Mutating a nanobody against a DUF4367 protein

A leucine lies on a strand near the start of the target chain, just past an asparagine flanked by two prolines. The target is the DUF4367 domain-containing protein of Qingrenia yutianensis, or possibly one domain of it, and the binder is a 122-residue nanobody. Every structure and binding outcome described here is computed, and none is measured.

Target sequence: MQIPNPLVEYKTVDEAKNTLSFDAPVPTFVPDGYKIDYVGTIAGETLQIFYKNGKNEIVFRAAKGSDDISGDYNVYKNTKTVSVNGTDAKYRENVETSGAVWTKDGLTFSVYADTVISEKDASDIIASVK

Starting nanobody: QVQLQESGGGLVQAGGSLRLSCAVSGSISSASILGWYRQAPGKQREFVASIAGSFLKSYRDSVKGRFTISRDNAKNTVYLQMNSLKPEDTAVYYCNAENYVKAGSDEEYDYWGQGTQVTVSS

Backbone model:
């Protein structure tokens, strides 16, 4: 049985969202200099947005459910729970990578960066997802 | 079209190290998933490691802590650093790319290299 291509790019965030069975909230804040580089879906189930600031990138994902969808299996030095507007997020970082995973309203989310974007920046991104 | 060419295999004693390289020709995005698989004689090809973007890494349990995948987008190259090698790591190692497709396209998305032999002796 051939598995369908899991990675489909769309021209706009709205086009990608319109293919999903749920209304995916998206970040309205990213750190200065980051702009959308890629928007698409994974397996028709997960919204994925890449933001780039030169060489650095932030990856946002949203899907139905409560599973960790980040695709992140890095080893982390620091982990902690941060509370953002009544939602608990699992923040984690090492010397090269940082990010958070959280759930809200039957959806699961992740945001990860190839640099340490600080707990505050992560919290601001999480708060901006709507 | 994407083409993949592995290099860096060879013969090494147990406990040794090797670094595999995979040169990627063609256009590949940071959203694409690049990886390494391996196949020993008489066995099925098995997943070793993958990377999405420059940092979202996944590993087969048996290689965690010994192997490191990395990606240099400026050189269009994927690496597999293999440390603390064991005879059980002996296999042909294949580079793989799972590229994105644009909506409505029927482009190819799954690409494989020809493989590079890694042999770990006692």
């Amino acid at each position: 049985m051939q598995i369908p291509n899991p990675l489909v790019e769309y021209k706009t965030v709205d086009e990608a969202k319109n293919t999903l069975s749920f209304d995916a909230p998206v970040p309205t804040f990213v750190p200065d200099g980051y702009k959308i580089d890629y928007v698409g879906t994974i397996a028709g189930e997960t919204l994925q947005i890449f933001y780039k600031n030169g060489k650095n990138e932030i990856v946002f994902r949203a899907a139905k459910g409560s599973d960790d969808i980040s695709g992140d299996y890095n080893v982390y030095k620091n982990t902690k729970t941060v509370s953002v507007n009544g939602t608990d997020a699992k923040y984690r970082e090492n010397v090269e990578t940082s990010g958070a995973v959280w759930t809200k309203d039957g959806l699961t989310f992740s945001v990860y960066a190839d640099t340490v974007i600080s707990e505050k920046d992560a919290s601001d991104i999480i708060a901006s997802v709507k | 079209q994407v083409q993949l060419q592995e290099s860096g295999g060879g013969l090494v004693q147990a406990g040794g190290s090797l670094r595999l390289s995979c040169a990627v020709s063609g256009s590949i995005s940071s959203a694409s998933i690049l990886g390494w698989y391996r196949q020993a004689p008489g066995k099925q090809r098995e997943f070793v490691a993958s990377i999405a973007g420059s940092f979202l890494k996944s590993y087969r349990d048996s290689v965690k802590g010994r192997f490191t995948i990395s990606r240099d987008n400026a050189k269009n190259t994927v690496y597999l650093q293999m440390n603390s090698l064991k005879p059980e790591d002996t296999a042909v190692y294949y580079c793989n790319a799972e590229n994105y497709v644009k909506a409505g396209s029927d482009e190819e998305y799954d690409y494989w290299g020809q493989g590079t032999q890694v042999t770990v002796s006692s």

Residues are numbered sequentially along each chain, without an antibody numbering scheme. All mutations are in the nanobody, and each mutant is made from and compared with the incumbent, the best design so far. The first incumbent is the starting nanobody, which cannot be placed reliably on the target.

The first mutant carries Y100W in CDR3, where the tyrosine's contacts are unknown. Predicted binding after Y100W is about the same, so the incumbent stays. The tryptophan rests against target L7, V8, Y38, G40, T41, I42 and Q48. A large ring plausibly suits this partly hydrophobic surface, but the contacts bring no clear advantage.

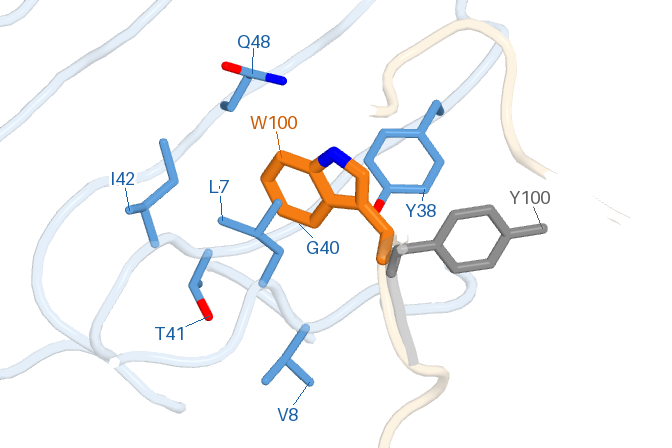
Y100W beside target L7, V8, Y38 and Q48, with the old side chain in gray, the new one in orange and target residues in blue. The close-ups each come from a single predicted structure, whose polar contacts are dashed; the description keeps to bonds found in a majority of the models.

A103Y/Y109E adds a ring at one CDR3 position and swaps a ring for an acid at another, neither with known contacts. The pair is predicted to make the nanobody bind worse. Its placement remains uncertain, so no contact explains the loss.

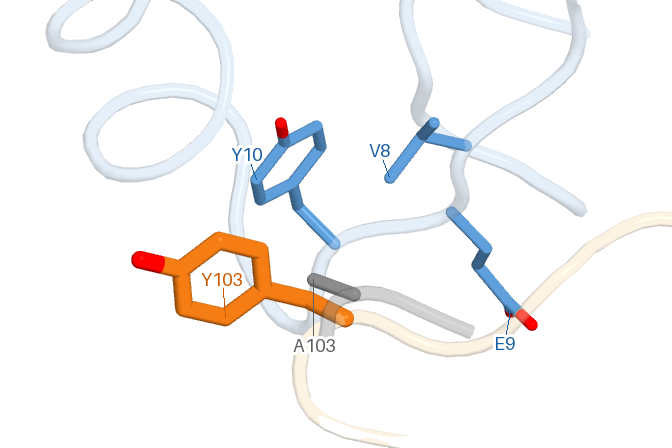
A103Y with target V8, E9 and Y10.

A31L/V101A enlarges a CDR1 side chain and trims one in CDR3, again with no established contacts. This mutant underperforms the incumbent in the predictions. It finds no dependable binding position, and the two effects cannot be separated.

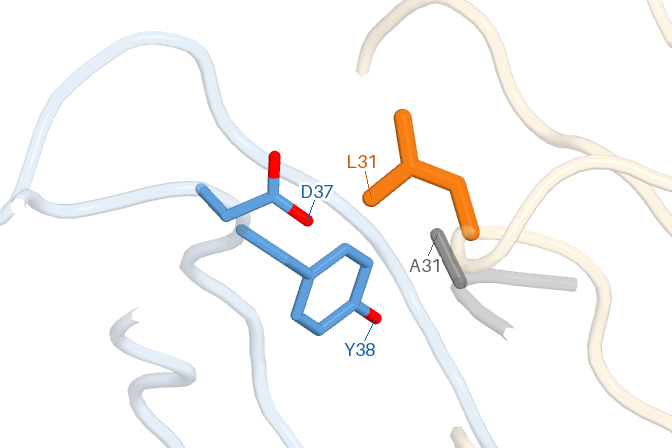
A31L with target D37 and Y38, the old binder overlaid on the new pose.

S30I replaces a small polar CDR1 residue, whose partners are unknown, with a branched hydrophobic one. For this mutant, predicted binding deteriorates. There is no trustworthy complex to inspect, though the position may prefer serine's size or hydroxyl.

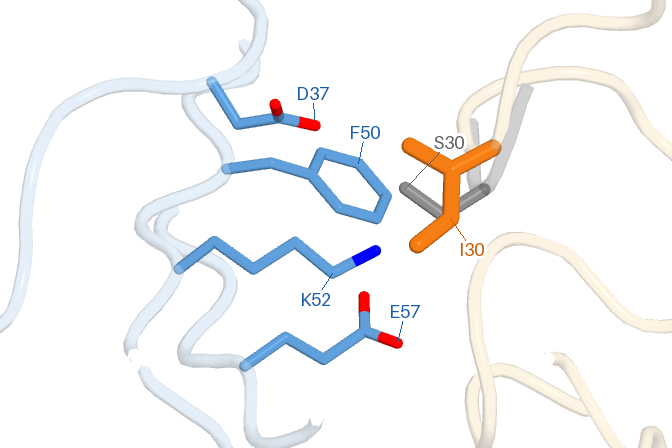
S30I with target D37, F50, K52 and E57.

S29G/K102P changes CDR1 and CDR3 of the still unplaced starting design. Modelled binding after these mutations is stronger, and the mutant becomes the incumbent. The nanobody now has a defined pose, yet its G29 makes no lasting target contact and its P102 only grazes target V8 and E9. Glycine widens the range of backbone shapes and proline narrows it, so the gain may come from loop conformation.

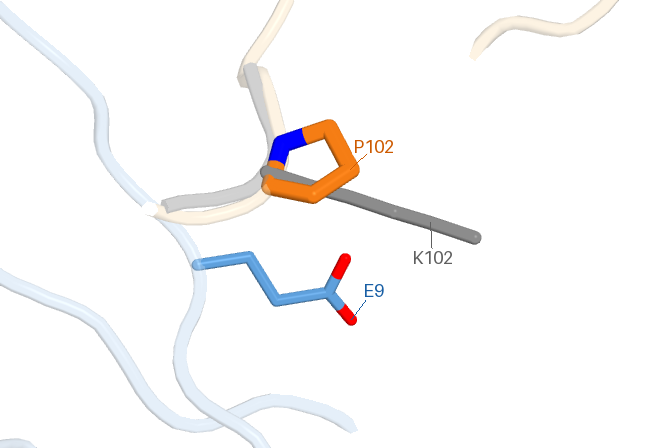
K102P with target E9.

S30K/G53E/S58I/A103I spans all three CDRs. In the incumbent, S30 hydrogen-bonds to target K52, G53 brushes target F50 and E57, and S58 lies against target Y73. Binder A103 pairs its backbone with that of target E9 and touches Y10. Together the mutations are predicted to make binding far worse, and the pose becomes unreliable. Like charges may contribute, with the new lysine near target K52 and the new glutamate near target E57.

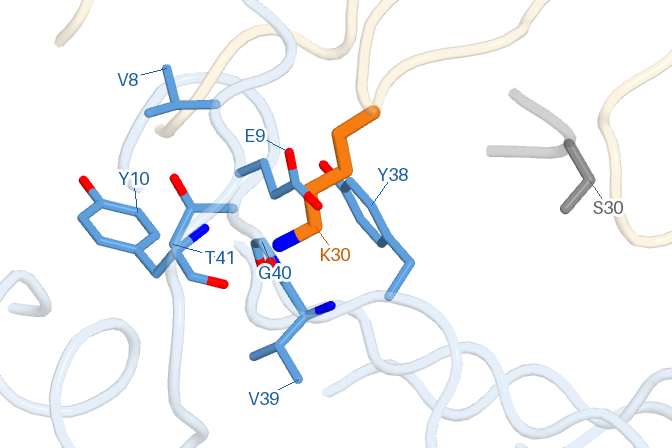
S30K with target V8 to Y10 and Y38 to T41, the mutant overlaid on the earlier design's pose.

F55K puts a flexible, positive side chain into CDR2. The phenylalanine sits against target E57, V59, T97, Y112, A113 and D114, and its backbone hydrogen-bonds to target N74. On computed binding, this mutant outperforms the incumbent and replaces it.

K55 contacts target E96, T97 and D114, forming a salt bridge with E96 and a hydrogen bond to the backbone of D114. Its own backbone keeps the N74 bond and adds one to target Y112. Binder L56 also gains a backbone bond to Y112 and contact with target G71. Binder S30 now meets target F50, while binder V101 loses its packing against target N5. Lysine probably suits this acidic neighborhood better than a nonpolar ring does.

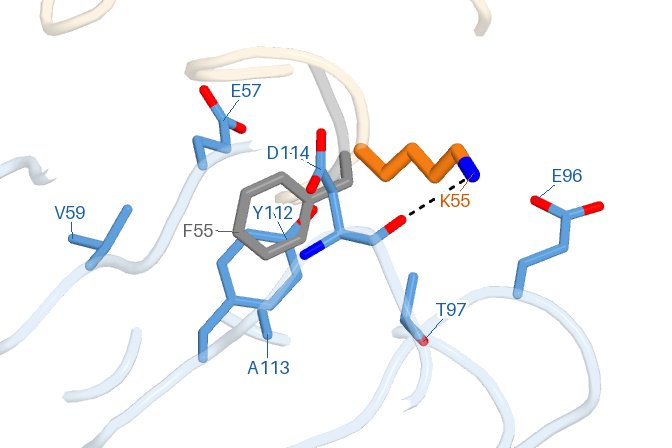
F55K among target E57, V59, E96, T97, Y112, A113 and D114.

V101N alters a CDR3 residue whose backbone hydrogen-bonds to the backbones of target L7 and E9. For this mutant, predicted binding deteriorates sharply, and no reliable pose remains. Valine favors an extended strand more than asparagine does, so in this particular sequence it may help hold the pairing in place.

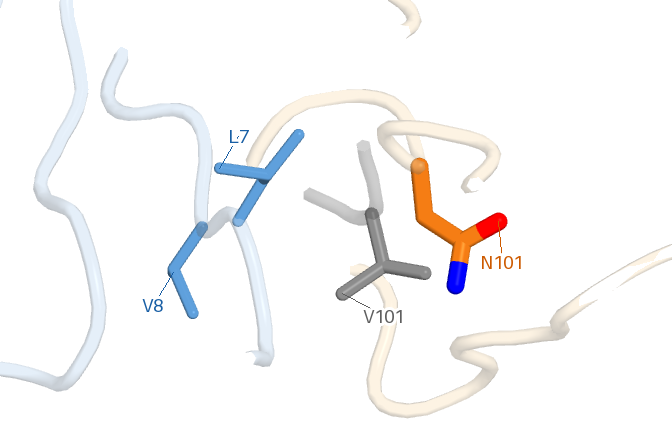
V101N with target L7 and V8, the mutant overlaid on the earlier design's pose.

K55R/L56R/S58I/A103K changes the lysine that meets target E96 and the leucine that lies against target G71, D72 and Y112. It also replaces S58, beside target Y73, and A103, paired with target E9. Predicted binding after these mutations is far weaker, with no convincing placement. Losing the leucine's packing or crowding the interface with long side chains could each be responsible.

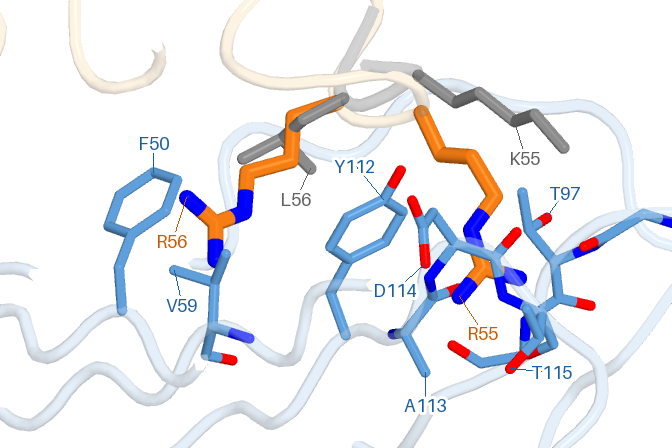
L56R and K55R with target F50, V59, E96, Y112 and D114, the mutant overlaid on the earlier design's pose.

S30R/A31G/S58N/P102L alters two CDR1 contacts, S30 with target F50 and K52, and A31 with target Y38 and F50. Binder S58 touches target Y73, and P102 skims target V8 and E9. The combination is expected to make the nanobody bind far worse, and its position is no longer clear. Arginine may be repelled by target K52, glycine removes a packing methyl group, and leucine lifts proline's restraint on the loop.

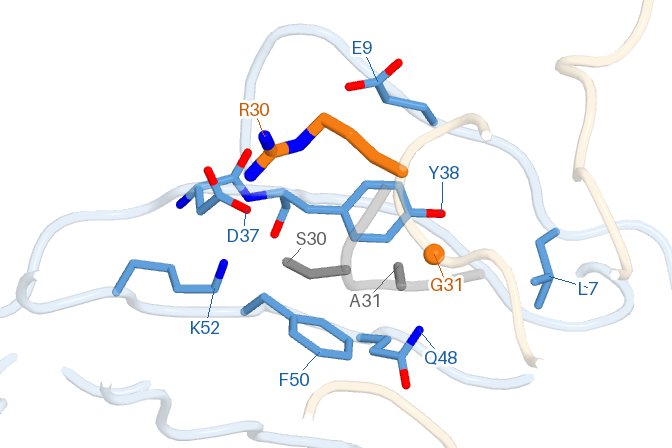
S30R and A31G with target Y38, F50 and K52, the mutant overlaid on the earlier design's pose.

K55G/S58D/E98Y/Y109W removes the side chain that bridges to target E96 and puts an acid beside target Y73. In CDR3, E98 only just reaches target N5 and L7, while Y109 leans on N5. This mutant falls far short of the incumbent in predicted binding and cannot be placed with confidence. Removing a positive charge and adding a negative one near acidic target loops is a plausible cause, though the new CDR3 rings may also matter.

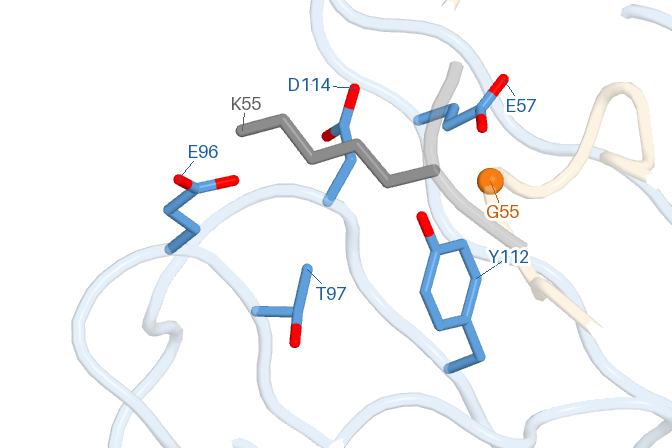
K55G with target E57, E96, T97, Y112 and D114, the mutant overlaid on the earlier design's pose.

A52V/S58K/E98L/V101N changes two residues each in CDR2 and CDR3. Binder A52 has marginal contact with target E57, as does E98 with target N5 and L7. S58 rests on target Y73, and V101 pairs with target L7 and E9. For this mutant, predicted binding improves, and all four mutations pass into the new incumbent.

V52 lightly touches target F50 and E57, K58 keeps the contact with target Y73, and L98 packs against target L7. N101 preserves the backbone pairing while touching and hydrogen-bonding to target N5. Leucine against leucine is a reasonable source of gain, as is a more positive binder facing an acidic site, but no mutation can take sole credit. Since V101N alone is strongly unfavorable, its effect appears to depend on its companions.

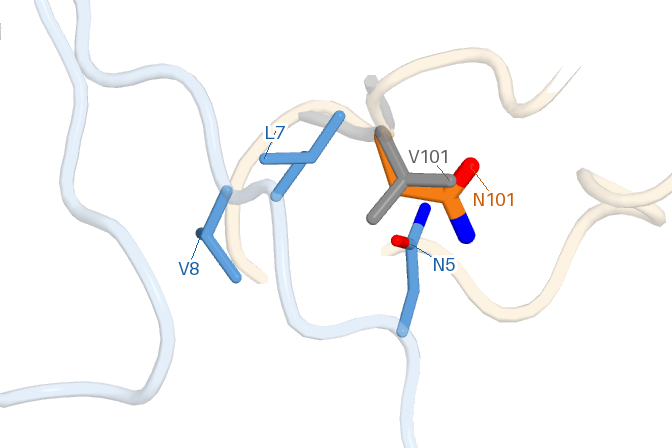
V101N with target N5, L7 and V8.

G29S restores the original CDR1 serine where glycine has no persistent target contact. Predicted binding after G29S is far weaker. The serine makes no steady contact either, but binder S54 in CDR2 loses its hydrogen bond to target E57. Glycine therefore seems to act indirectly, perhaps by allowing a CDR1 shape that positions the neighboring loop.

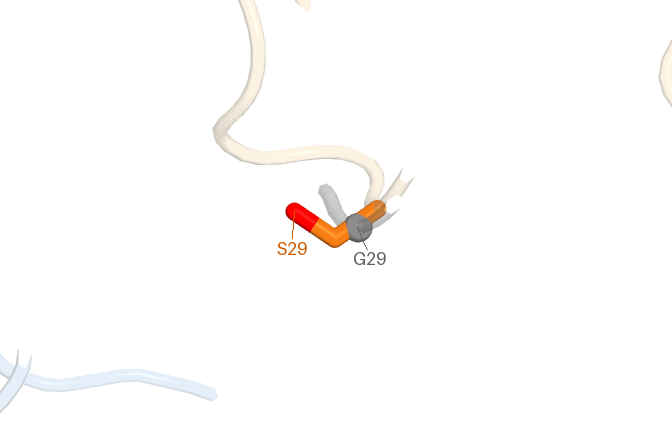
G29S, with no target residue near enough to be drawn.

S32F places a large ring in CDR1, where serine makes only glancing contact with target L7. It is predicted to make the nanobody bind far worse. No dependable pose survives to show why, but there may be too little room for phenylalanine.

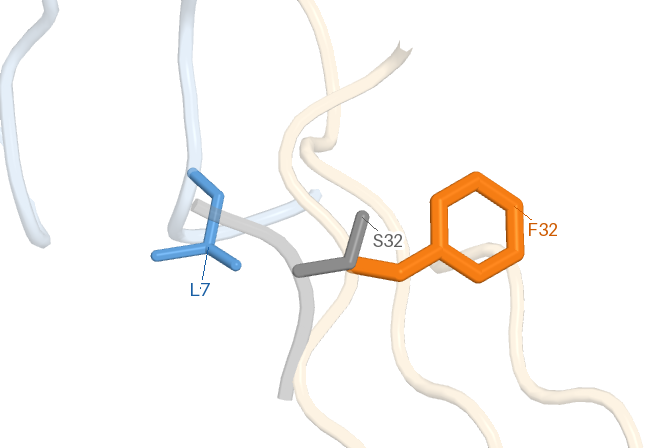
S32F with target L7, the mutant overlaid on the earlier design's pose.

N99Y enlarges a CDR3 residue whose backbone hydrogen-bonds to target N5. In the predictions, this mutant greatly underperforms the incumbent and has no settled placement. A backbone contact does not explain a side-chain preference, so the asparagine may be supporting the loop's own shape.

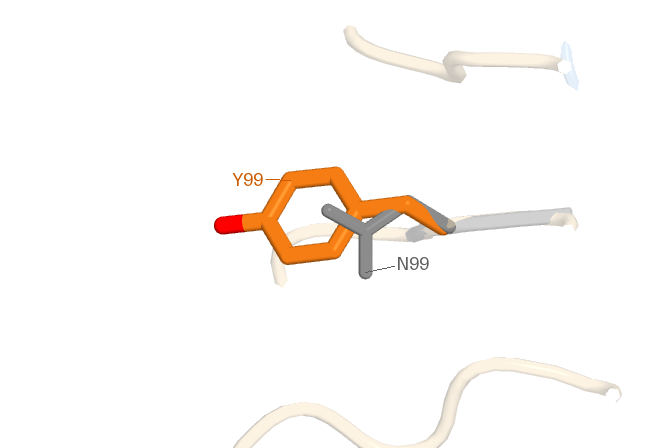
N99Y, the mutant overlaid on the earlier design's pose, with no target residue near enough to be drawn.

The best design overall carries S29G/A52V/F55K/S58K/E98L/V101N/K102P. Its predicted binding is far better than that of the starting nanobody, and its interface is modelled with moderate confidence.

Final nanobody: QVQLQESGGGLVQAGGSLRLSCAVSGSIGSASILGWYRQAPGKQREFVASIVGSKLKKYRDSVKGRFTISRDNAKNTVYLQMNSLKPEDTAVYYCNALNYNPAGSDEEYDYWGQGTQVTVSS

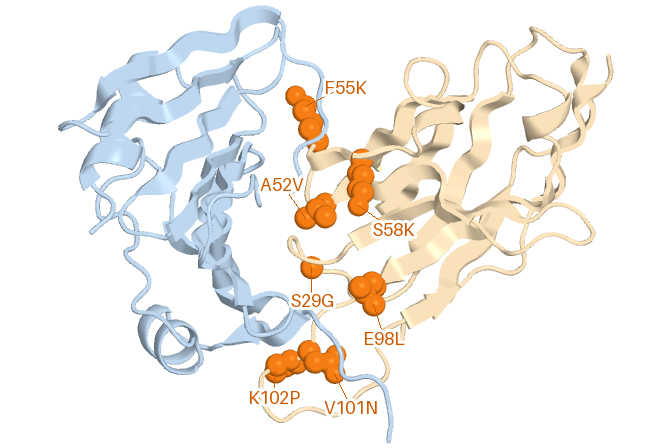
The whole final complex, with the target in pale blue, the binder in pale orange and side chains that differ from the start as orange spheres.

Against this target, the predictions favor a CDR3 that runs along the first strand, with the backbones of binder N101 and A103 pairing with target L7 and E9. Binder I33, L98 and Y100 supply hydrophobic and aromatic side chains around target L7, and binder Y109 covers target P4 and N5. In CDR1 they favor small residues, with S30 bonding to target K52 and A31 fitting against target Y38 and F50. Glycine at binder position 29 matters despite having no steady contact, while proline at 102 is carried along without a separate test.

In CDR2 the predictions favor lysine over phenylalanine at 55, facing the acidic loops. In the final model it keeps its bond to the backbone of target D114, though not the E96 salt bridge. Around it, binder S54 hydrogen-bonds to target E57 and D114, L56 packs against target D72 and Y112, and K58 lies on target Y73.

The predictions argue against serine at binder position 29, isoleucine at 30, aromatic rings at 32 or 99, and asparagine at 101 without its accompanying mutations. Positive residues at 30 and larger residues at 103 also look unfavorable, although they appear only in combined mutants.